# A nanobody against Bacteroidota gamma-glutamylcyclotransferase

The starting design was a 116-residue nanobody, modelled with all three CDR loops and part of its framework against helices and loops of a gamma-glutamylcyclotransferase from Bacteroidota. All structures and binding effects described here were computed, not measured in a laboratory.

Target sequence: MTETTDLLFVYGTLLGQSNSAMASFLKENSQIVENGFFPGELYDLGDYPGAVFIAHAPTKVYGTILKLTDWENTLAKLDEYEETGPGFVQPNEYLRKIIQVENLSGRFLNCWVYEYNYSTKNKTLIASGKYLKKGNEFA

Starting design: EVQLQASGGGLVQAGGSLRLSCAASRSIAGFAINGWYRQAPGKQRELVASIFRLGSTDYPDSVKGRFAISRDNAENTVYLQMNSLKPEDTAVYYCNTDDRHSRQFWGQGTQVTVSS

Predicted structure:
Amino acid sequence: MTETTDLLFVYGTLLGQSNSAMASFLKENSQIVENGFFPGELYDLGDYPGAVFIAHAPTKVYGTILKLTDWENTLAKLDEYEETGPGFVQPNEYLRKIIQVENLSGRFLNCWVYEYNYSTKNKTLIASGKYLKKGNEFA
Amino acid sequence: EVQLQASGGGLVQAGGSLRLSCAASRSIAGFAINGWYRQAPGKQRELVASIFRLGSTDYPDSVKGRFAISRDNAENTVYLQMNSLKPEDTAVYYCNTDDRHSRQFWGQGTQVTVSS
Repeated sequence: MTETTDLLFVYGTLLGQSNSAMASFLKENSQIVENGFFPGELYDLGDYPGAVFIAHAPTKVYGTILKLTDWENTLAKLDEYEETGPGFVQPNEYLRKIIQVENLSGRFLNCWVYEYNYSTKNKTLIASGKYLKKGNEFA
Repeated sequence: EVQLQASGGGLVQAGGSLRLSCAASRSIAGFAINGWYRQAPGKQRELVASIFRLGSTDYPDSVKGRFAISRDNAENTVYLQMNSLKPEDTAVYYCNTDDRHSRQFWGQGTQVTVSS
């Protein structure tokens, strides 16, 4: 039996002010619900972040919860963009998982998250848990 | 690294058509998304068409049914066919390519002016 939700938690380059094609697609196919976090670690992978869920971790990964319109089609395009799934080169760099995210009021919500699936050895921890990296521009 | 060259802009009467081209300096087949954006004076840049690596396309309501993006991987070129043009389509049009890690590569813009 497959667990599902129409909520997506974004912690990376799809978040916020970007006008990229994928960010624009998400903006048109979702509504911002609220901000939240889950216990885990956030890493700087160069020009993009990767997060790992760790139950009871002292650190948190912060992000934004989106409610997806037409969530199955929207996730299919996101999986294609992230190259996630059995039809892409294995192992996938990100796996899409349902993770329990806590909102600012202490309520827990089940959200889809693209969790980093490669080794975090020698990767830089973003201690704040918030990805605020500005490339040459947010565009 | 890829360099993009946008062309095909110009002056056209309302109701007319234009085809924009975006030539790439190397293969574009492996990029996650190719897109066209526009920016009118005093307005924010907006996405008007995108094509994903596997060929699906996406358009905002303002241009849906009038604009069509396509890609020719053999020619390393992305096209934007613009039909039923309106004065509000007047803008500088930019093409870009986007990899799966949100690294974007931009072309120089081409001016489209639609007279009433």

Numbering is sequential along each chain and follows no antibody scheme. The binder's Ala32, Ile33 and Phe52 lay over target Ala21, Met22, Lys77, Glu80 and Tyr81. Binder Arg53 and Arg100 formed salt bridges with an acidic target loop, while framework Tyr37 and Leu47 met the target between Asn19 and Ser24. Each step edited the best binder so far, called the parent.

## CDR2 and CDR3 at the target's helices and acidic loop

Step 1. Carrying p.Arg53Ser, the modelled complex appeared about as stable as the parent's. The CDR2 arginine's salt bridge with target Glu83 gave way to a hydrogen bond from serine to the backbone of target Glu80, suggesting that the bridge was dispensable. The parent was retained.

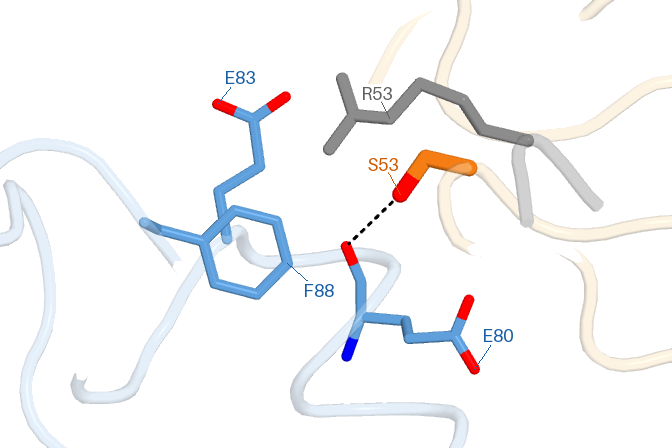
The p.Arg53Ser edit near target Glu80, Glu83 and Phe88, with the old side chain gray, the new one orange and target residues blue. In every panel, a dashed line is a polar contact in that particular model; the text counts only contacts that most of the models share.

Step 2. When p.Arg53Trp went ahead, the parent was predicted to be by far the better binder. The variant could not be placed reliably, so its contacts were unknown, and it was dropped. Since serine had given up the same salt bridge harmlessly, the rigid bulk of tryptophan was the likelier problem.

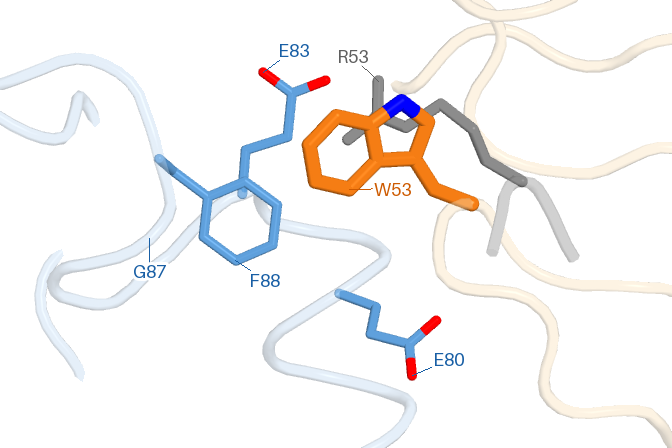
The p.Arg53Trp edit beside target Glu80, Glu83, Gly87 and Phe88.

Step 3. With p.Ser50Glu and p.Ser102Ala installed, the design proved a far inferior binder in the prediction. In the parent, CDR2 Ser50 had grazed target Ala21, and CDR3 Ser102 had hydrogen-bonded to target Thr13 and Tyr81. No dependable complex emerged. The added charge or the missing hydroxyl might have been responsible, but their effects could not be separated.

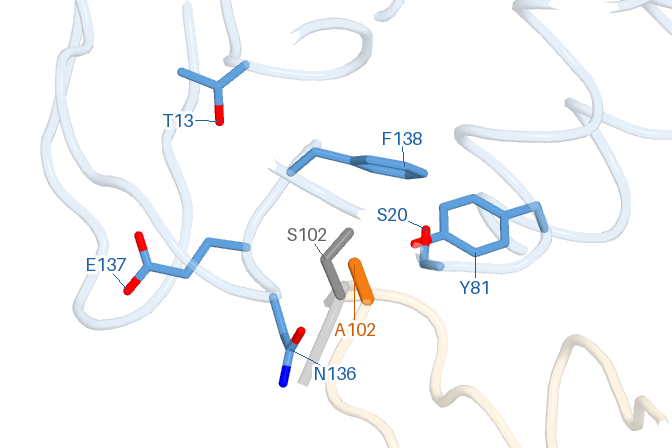
The p.Ser102Ala edit, with target residues including Thr13, Ser20 and Tyr81.

Step 4. Set against the parent, p.Asp58Phe with p.Asp99Glu gave stronger predicted binding. CDR2 Asp58 had rested on target Phe25, close to the like charge of target Glu28. Phenylalanine packed against both and against target Asn29, plausibly replacing repulsion with useful surface contact. CDR3 Asp99 had brushed target Tyr81, whereas Glu99 held no lasting contact, and neighbouring Arg100 moved a salt bridge from target Glu83 to Glu82. Neither edit was tested alone, and both were carried forward.

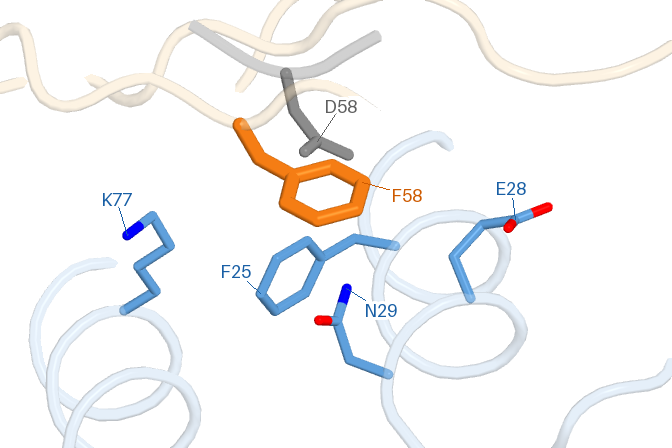
The p.Asp58Phe edit among target Phe25, Glu28, Asn29 and Lys77.

Step 5. The computed binding outcome for p.His101Trp, compared with the parent, was a loss. In CDR3, His101 had hydrogen-bonded to target Thr13 and Glu82 while nestling against Leu14, Tyr48 and Tyr81. The variant's placement was uncertain, but a larger ring probably could not reproduce that combination of fit and polar bonding.

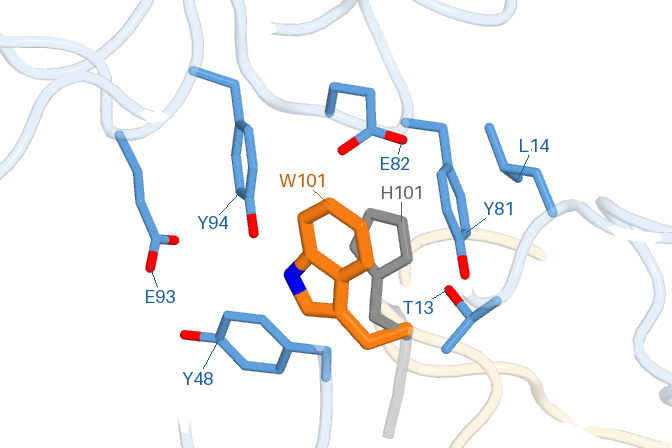
The p.His101Trp edit, with target residues including Thr13, Tyr48, Tyr81 and Glu82.

Step 6. The predicted effect of p.Arg53Ser, judged against the current parent, was an improvement, and the edit was kept. The salt bridge to target Glu83 disappeared, and serine only skimmed target Glu80 and Phe88. Elsewhere, binder Asp98 gained packing against target Ser20 and Ala21 and a hydrogen bond to the Met22 backbone. The benefit may therefore have been indirect, and it evidently depended on the background, since the same edit had been neutral in step 1.

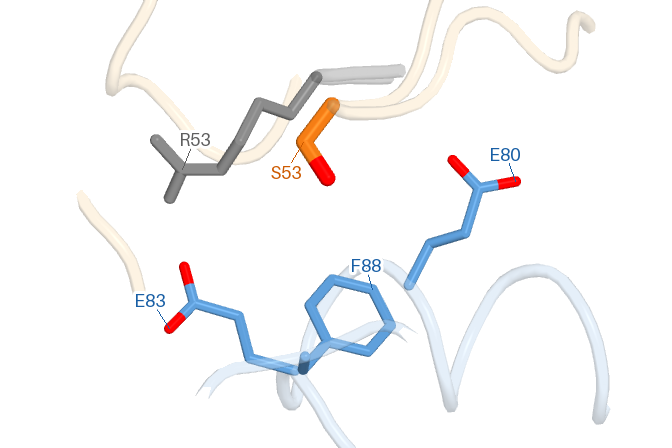
The p.Arg53Ser edit alongside target Glu80, Glu83 and Phe88.

## The target's stretch from Asn19 to Asn29

Step 7. Carrying p.Gln104Thr, the modelled complex appeared far more stable than the parent's. CDR3 Gln104 had packed against target Ser20 and hydrogen-bonded to its backbone; threonine kept only the packing. Binder Asn96 and Trp106 gained hydrogen bonds to the backbone of target Asn19, while binder Tyr37 lost its bonds to target Ser20 and Ser24. The shorter side chain may have let this target loop settle more favorably against the nanobody. This design became the parent.

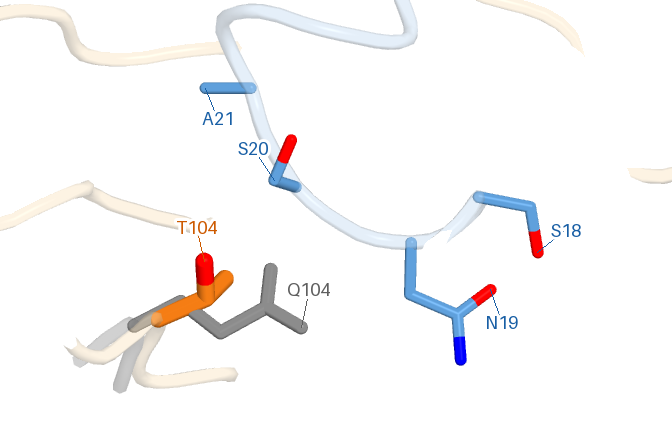
The p.Gln104Thr edit next to target Ser18, Asn19, Ser20 and Ala21.

Step 8. When p.Ser50Asn was made, the variant matched the parent in predicted binding. Serine had scarcely reached target Phe25, and the longer asparagine packed against it. The extra contact brought no clear advantage, and the edit was not kept.

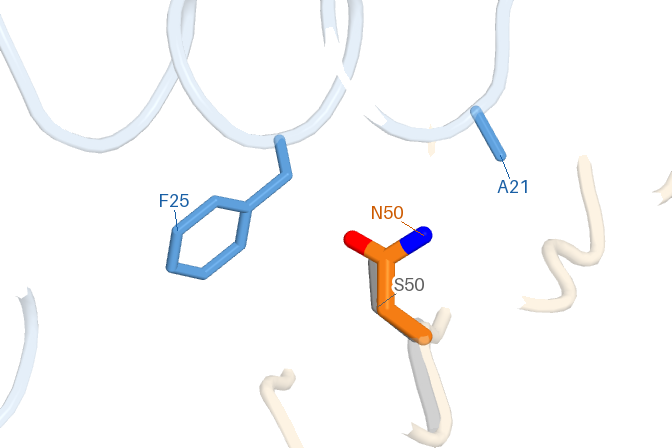
The p.Ser50Asn edit near target Ala21 and Phe25.

Step 9. With p.Phe52Ala installed, the nanobody was predicted to be a much poorer binder. The CDR2 ring had lain against target Phe25, Lys77, Glu80 and Tyr81, spanning two helical stretches. The variant had no trustworthy placement, presumably because a methyl group could not fill that space.

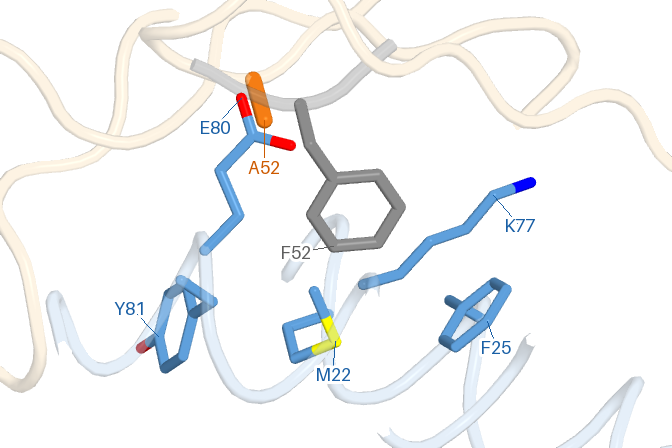
The p.Phe52Ala edit among target Met22, Phe25, Lys77, Glu80 and Tyr81.

Step 10. Versus the parent, p.Phe58Tyr was computed to be equivalent. Both rings packed against target Phe25, Glu28 and Asn29, so the hydroxyl seemed to add little. Phenylalanine stayed.

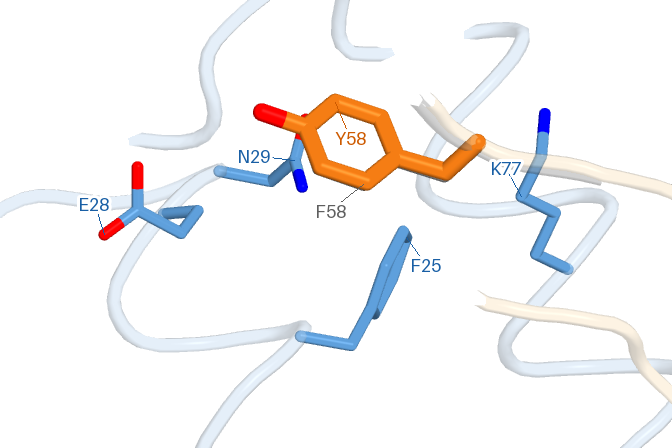
The p.Phe58Tyr edit beside target Phe25, Glu28, Asn29 and Lys77.

## The surface around target Glu80 and Tyr81

Step 11. The predicted binding outcome for p.Leu54Lys, relative to the parent, was a wash. This CDR2 position kept its backbone hydrogen bond to target Glu80 and its packing against Glu80 and Phe88. Lysine's hydrocarbon stem apparently stood in for leucine, but it formed no salt bridge and was not adopted.

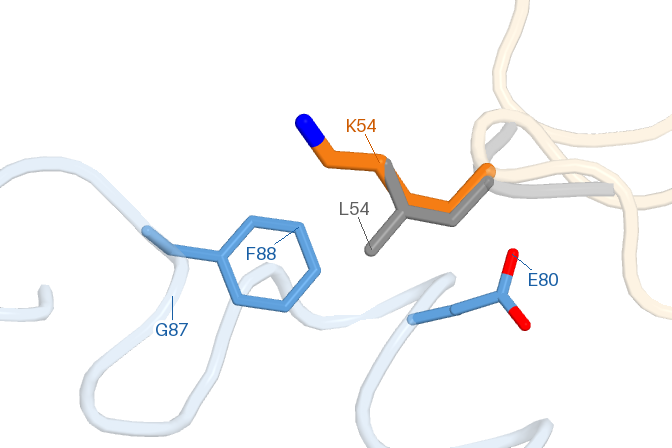
The p.Leu54Lys edit near target Glu80, Gly87 and Phe88.

Step 12. The effect of p.Ala32Tyr on modelled binding, judged against the parent, was a reduction. In CDR1, tyrosine preserved alanine's contact with target Tyr81 and added packing and a hydrogen bond to target Glu83. Binder Arg100 lost its own packing there, hinting at competition, although the contacts did not clearly explain the loss.

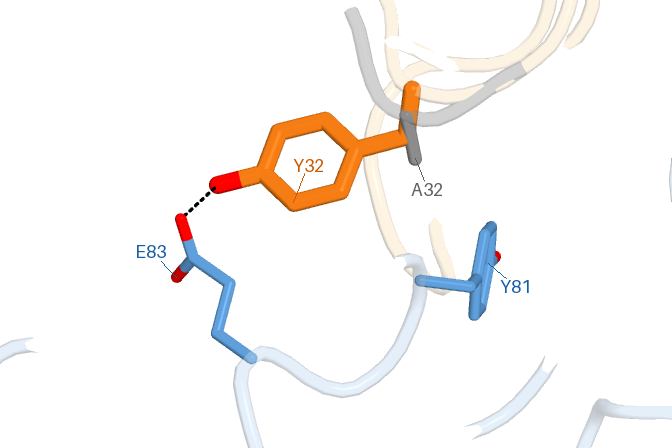
The p.Ala32Tyr edit with target Tyr81 and Glu83.

Step 13. Carrying p.Phe52Leu and p.Ser102Asp, the predicted complex appeared far less stable than the parent's. Leucine still met target Lys77, Glu80 and Tyr81, but touched Met22 in place of Phe25. Binder Ser102 had no consistent partner in this parent, and aspartate put a negative charge near target Asp47. Lost aromatic packing, repulsion or both could have been to blame.

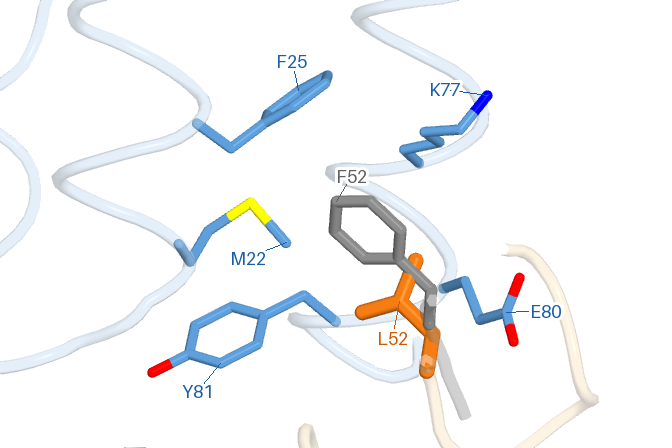
The p.Phe52Leu edit amid target Met22, Phe25, Lys77, Glu80 and Tyr81.

Step 14. When p.Thr57Val went ahead, the variant was expected to bind about as well as the parent. Either side chain made only glancing contact with target Lys77, so the hydroxyl at this CDR2 position seemed unimportant. Threonine remained.

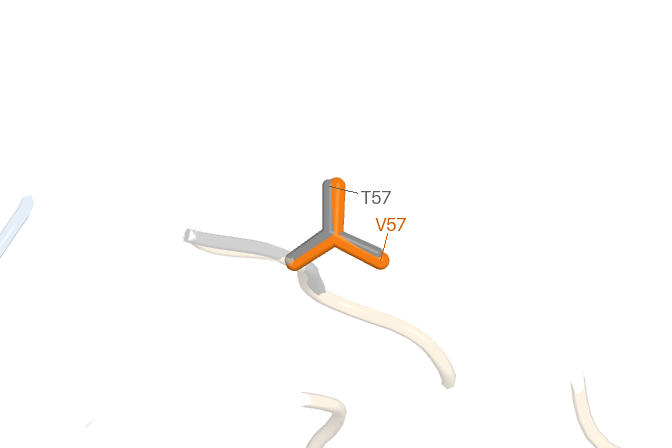
A close-up of the binder's p.Thr57Val edit.

Step 15. With p.Arg100Gly and p.His101Thr installed, the design was modelled as a far inferior binder. Glycine gave up arginine's salt bridges to target Glu82 and Glu93 and its hydrogen bonds to the target backbone. Threonine retained the contacts with target Tyr81, but lost histidine's bonds to Thr13 and Glu82 and its packing against Tyr48. Dismantling this network probably caused the drop, though each edit's share was unknown.

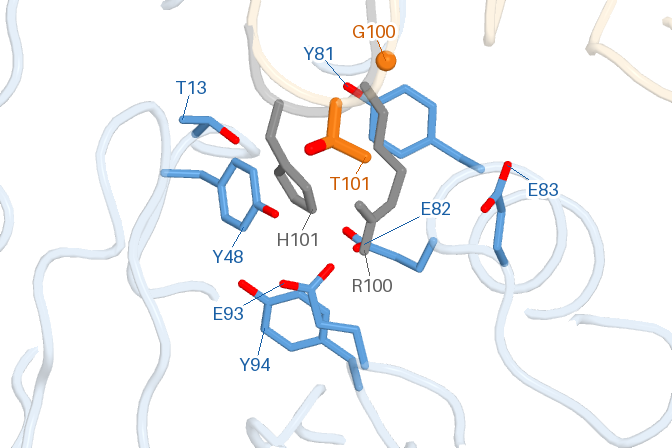
The p.Arg100Gly and p.His101Thr edits, with target residues including Thr13, Tyr48, Tyr81, Glu82 and Glu93.

Step 16. Against the parent, p.Ser56Ala came out equivalent in predicted binding. Alanine kept this CDR2 position's packing against target Lys77 but lost the hydrogen bond to target Glu80, which apparently contributed little. The edit was not carried forward.

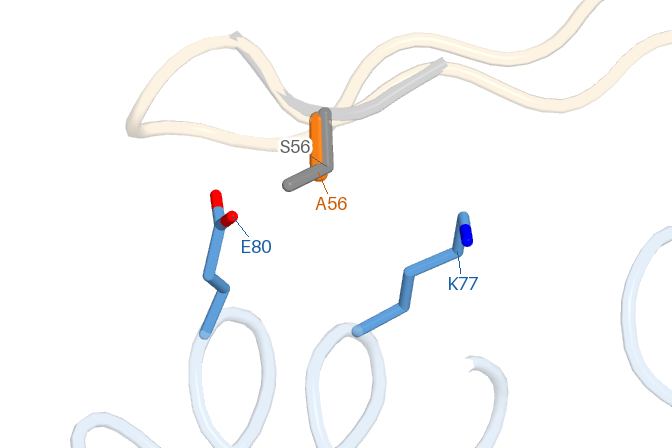
The p.Ser56Ala edit next to target Lys77 and Glu80.

## The interface as a whole

The best design came from step 7 and combined p.Arg53Ser, p.Asp58Phe, p.Asp99Glu and p.Gln104Thr. Its interface was modelled with confidence, and its predicted binding was far better than that of the starting design.

Final design: EVQLQASGGGLVQAGGSLRLSCAASRSIAGFAINGWYRQAPGKQRELVASIFSLGSTFYPDSVKGRFAISRDNAENTVYLQMNSLKPEDTAVYYCNTDERHSRTFWGQGTQVTVSS

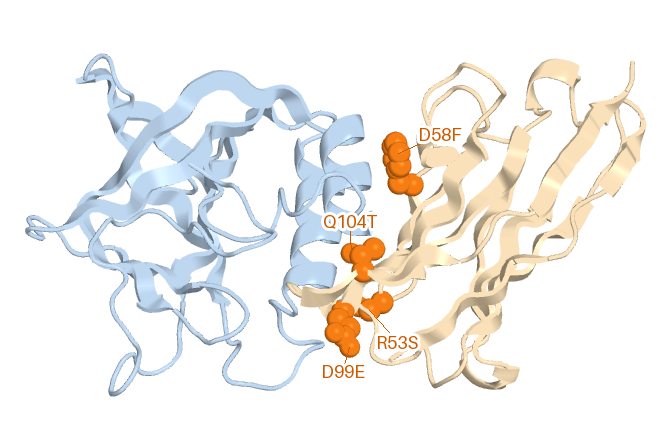
The whole final complex, with the target pale blue, the binder pale orange and side chains that differ from the start as orange spheres.

The predictions favored a binder with two aromatic residues against target Phe25: Phe52, which also reached target Tyr81, and phenylalanine or tyrosine at position 58. In CDR3 they favored keeping Arg100 and His101 together, supplying positive charge for target Glu82 and Glu93 and a compact polar ring for target Thr13 and Tyr48. They also preferred small residues at two sites, Ser53 and Thr104, in a design where binder Asn96, Asp98 and Trp106 hydrogen-bonded to the target backbone between Asn19 and Met22.

Binder positions 54, 56 and 57 tolerated the replacements tried, and position 50 accepted asparagine. The predictions argued against tryptophan at 53 or 101, tyrosine at 32 and alanine at 52. New acidic residues at 50 or 102 also looked risky, although each was tested only alongside another edit.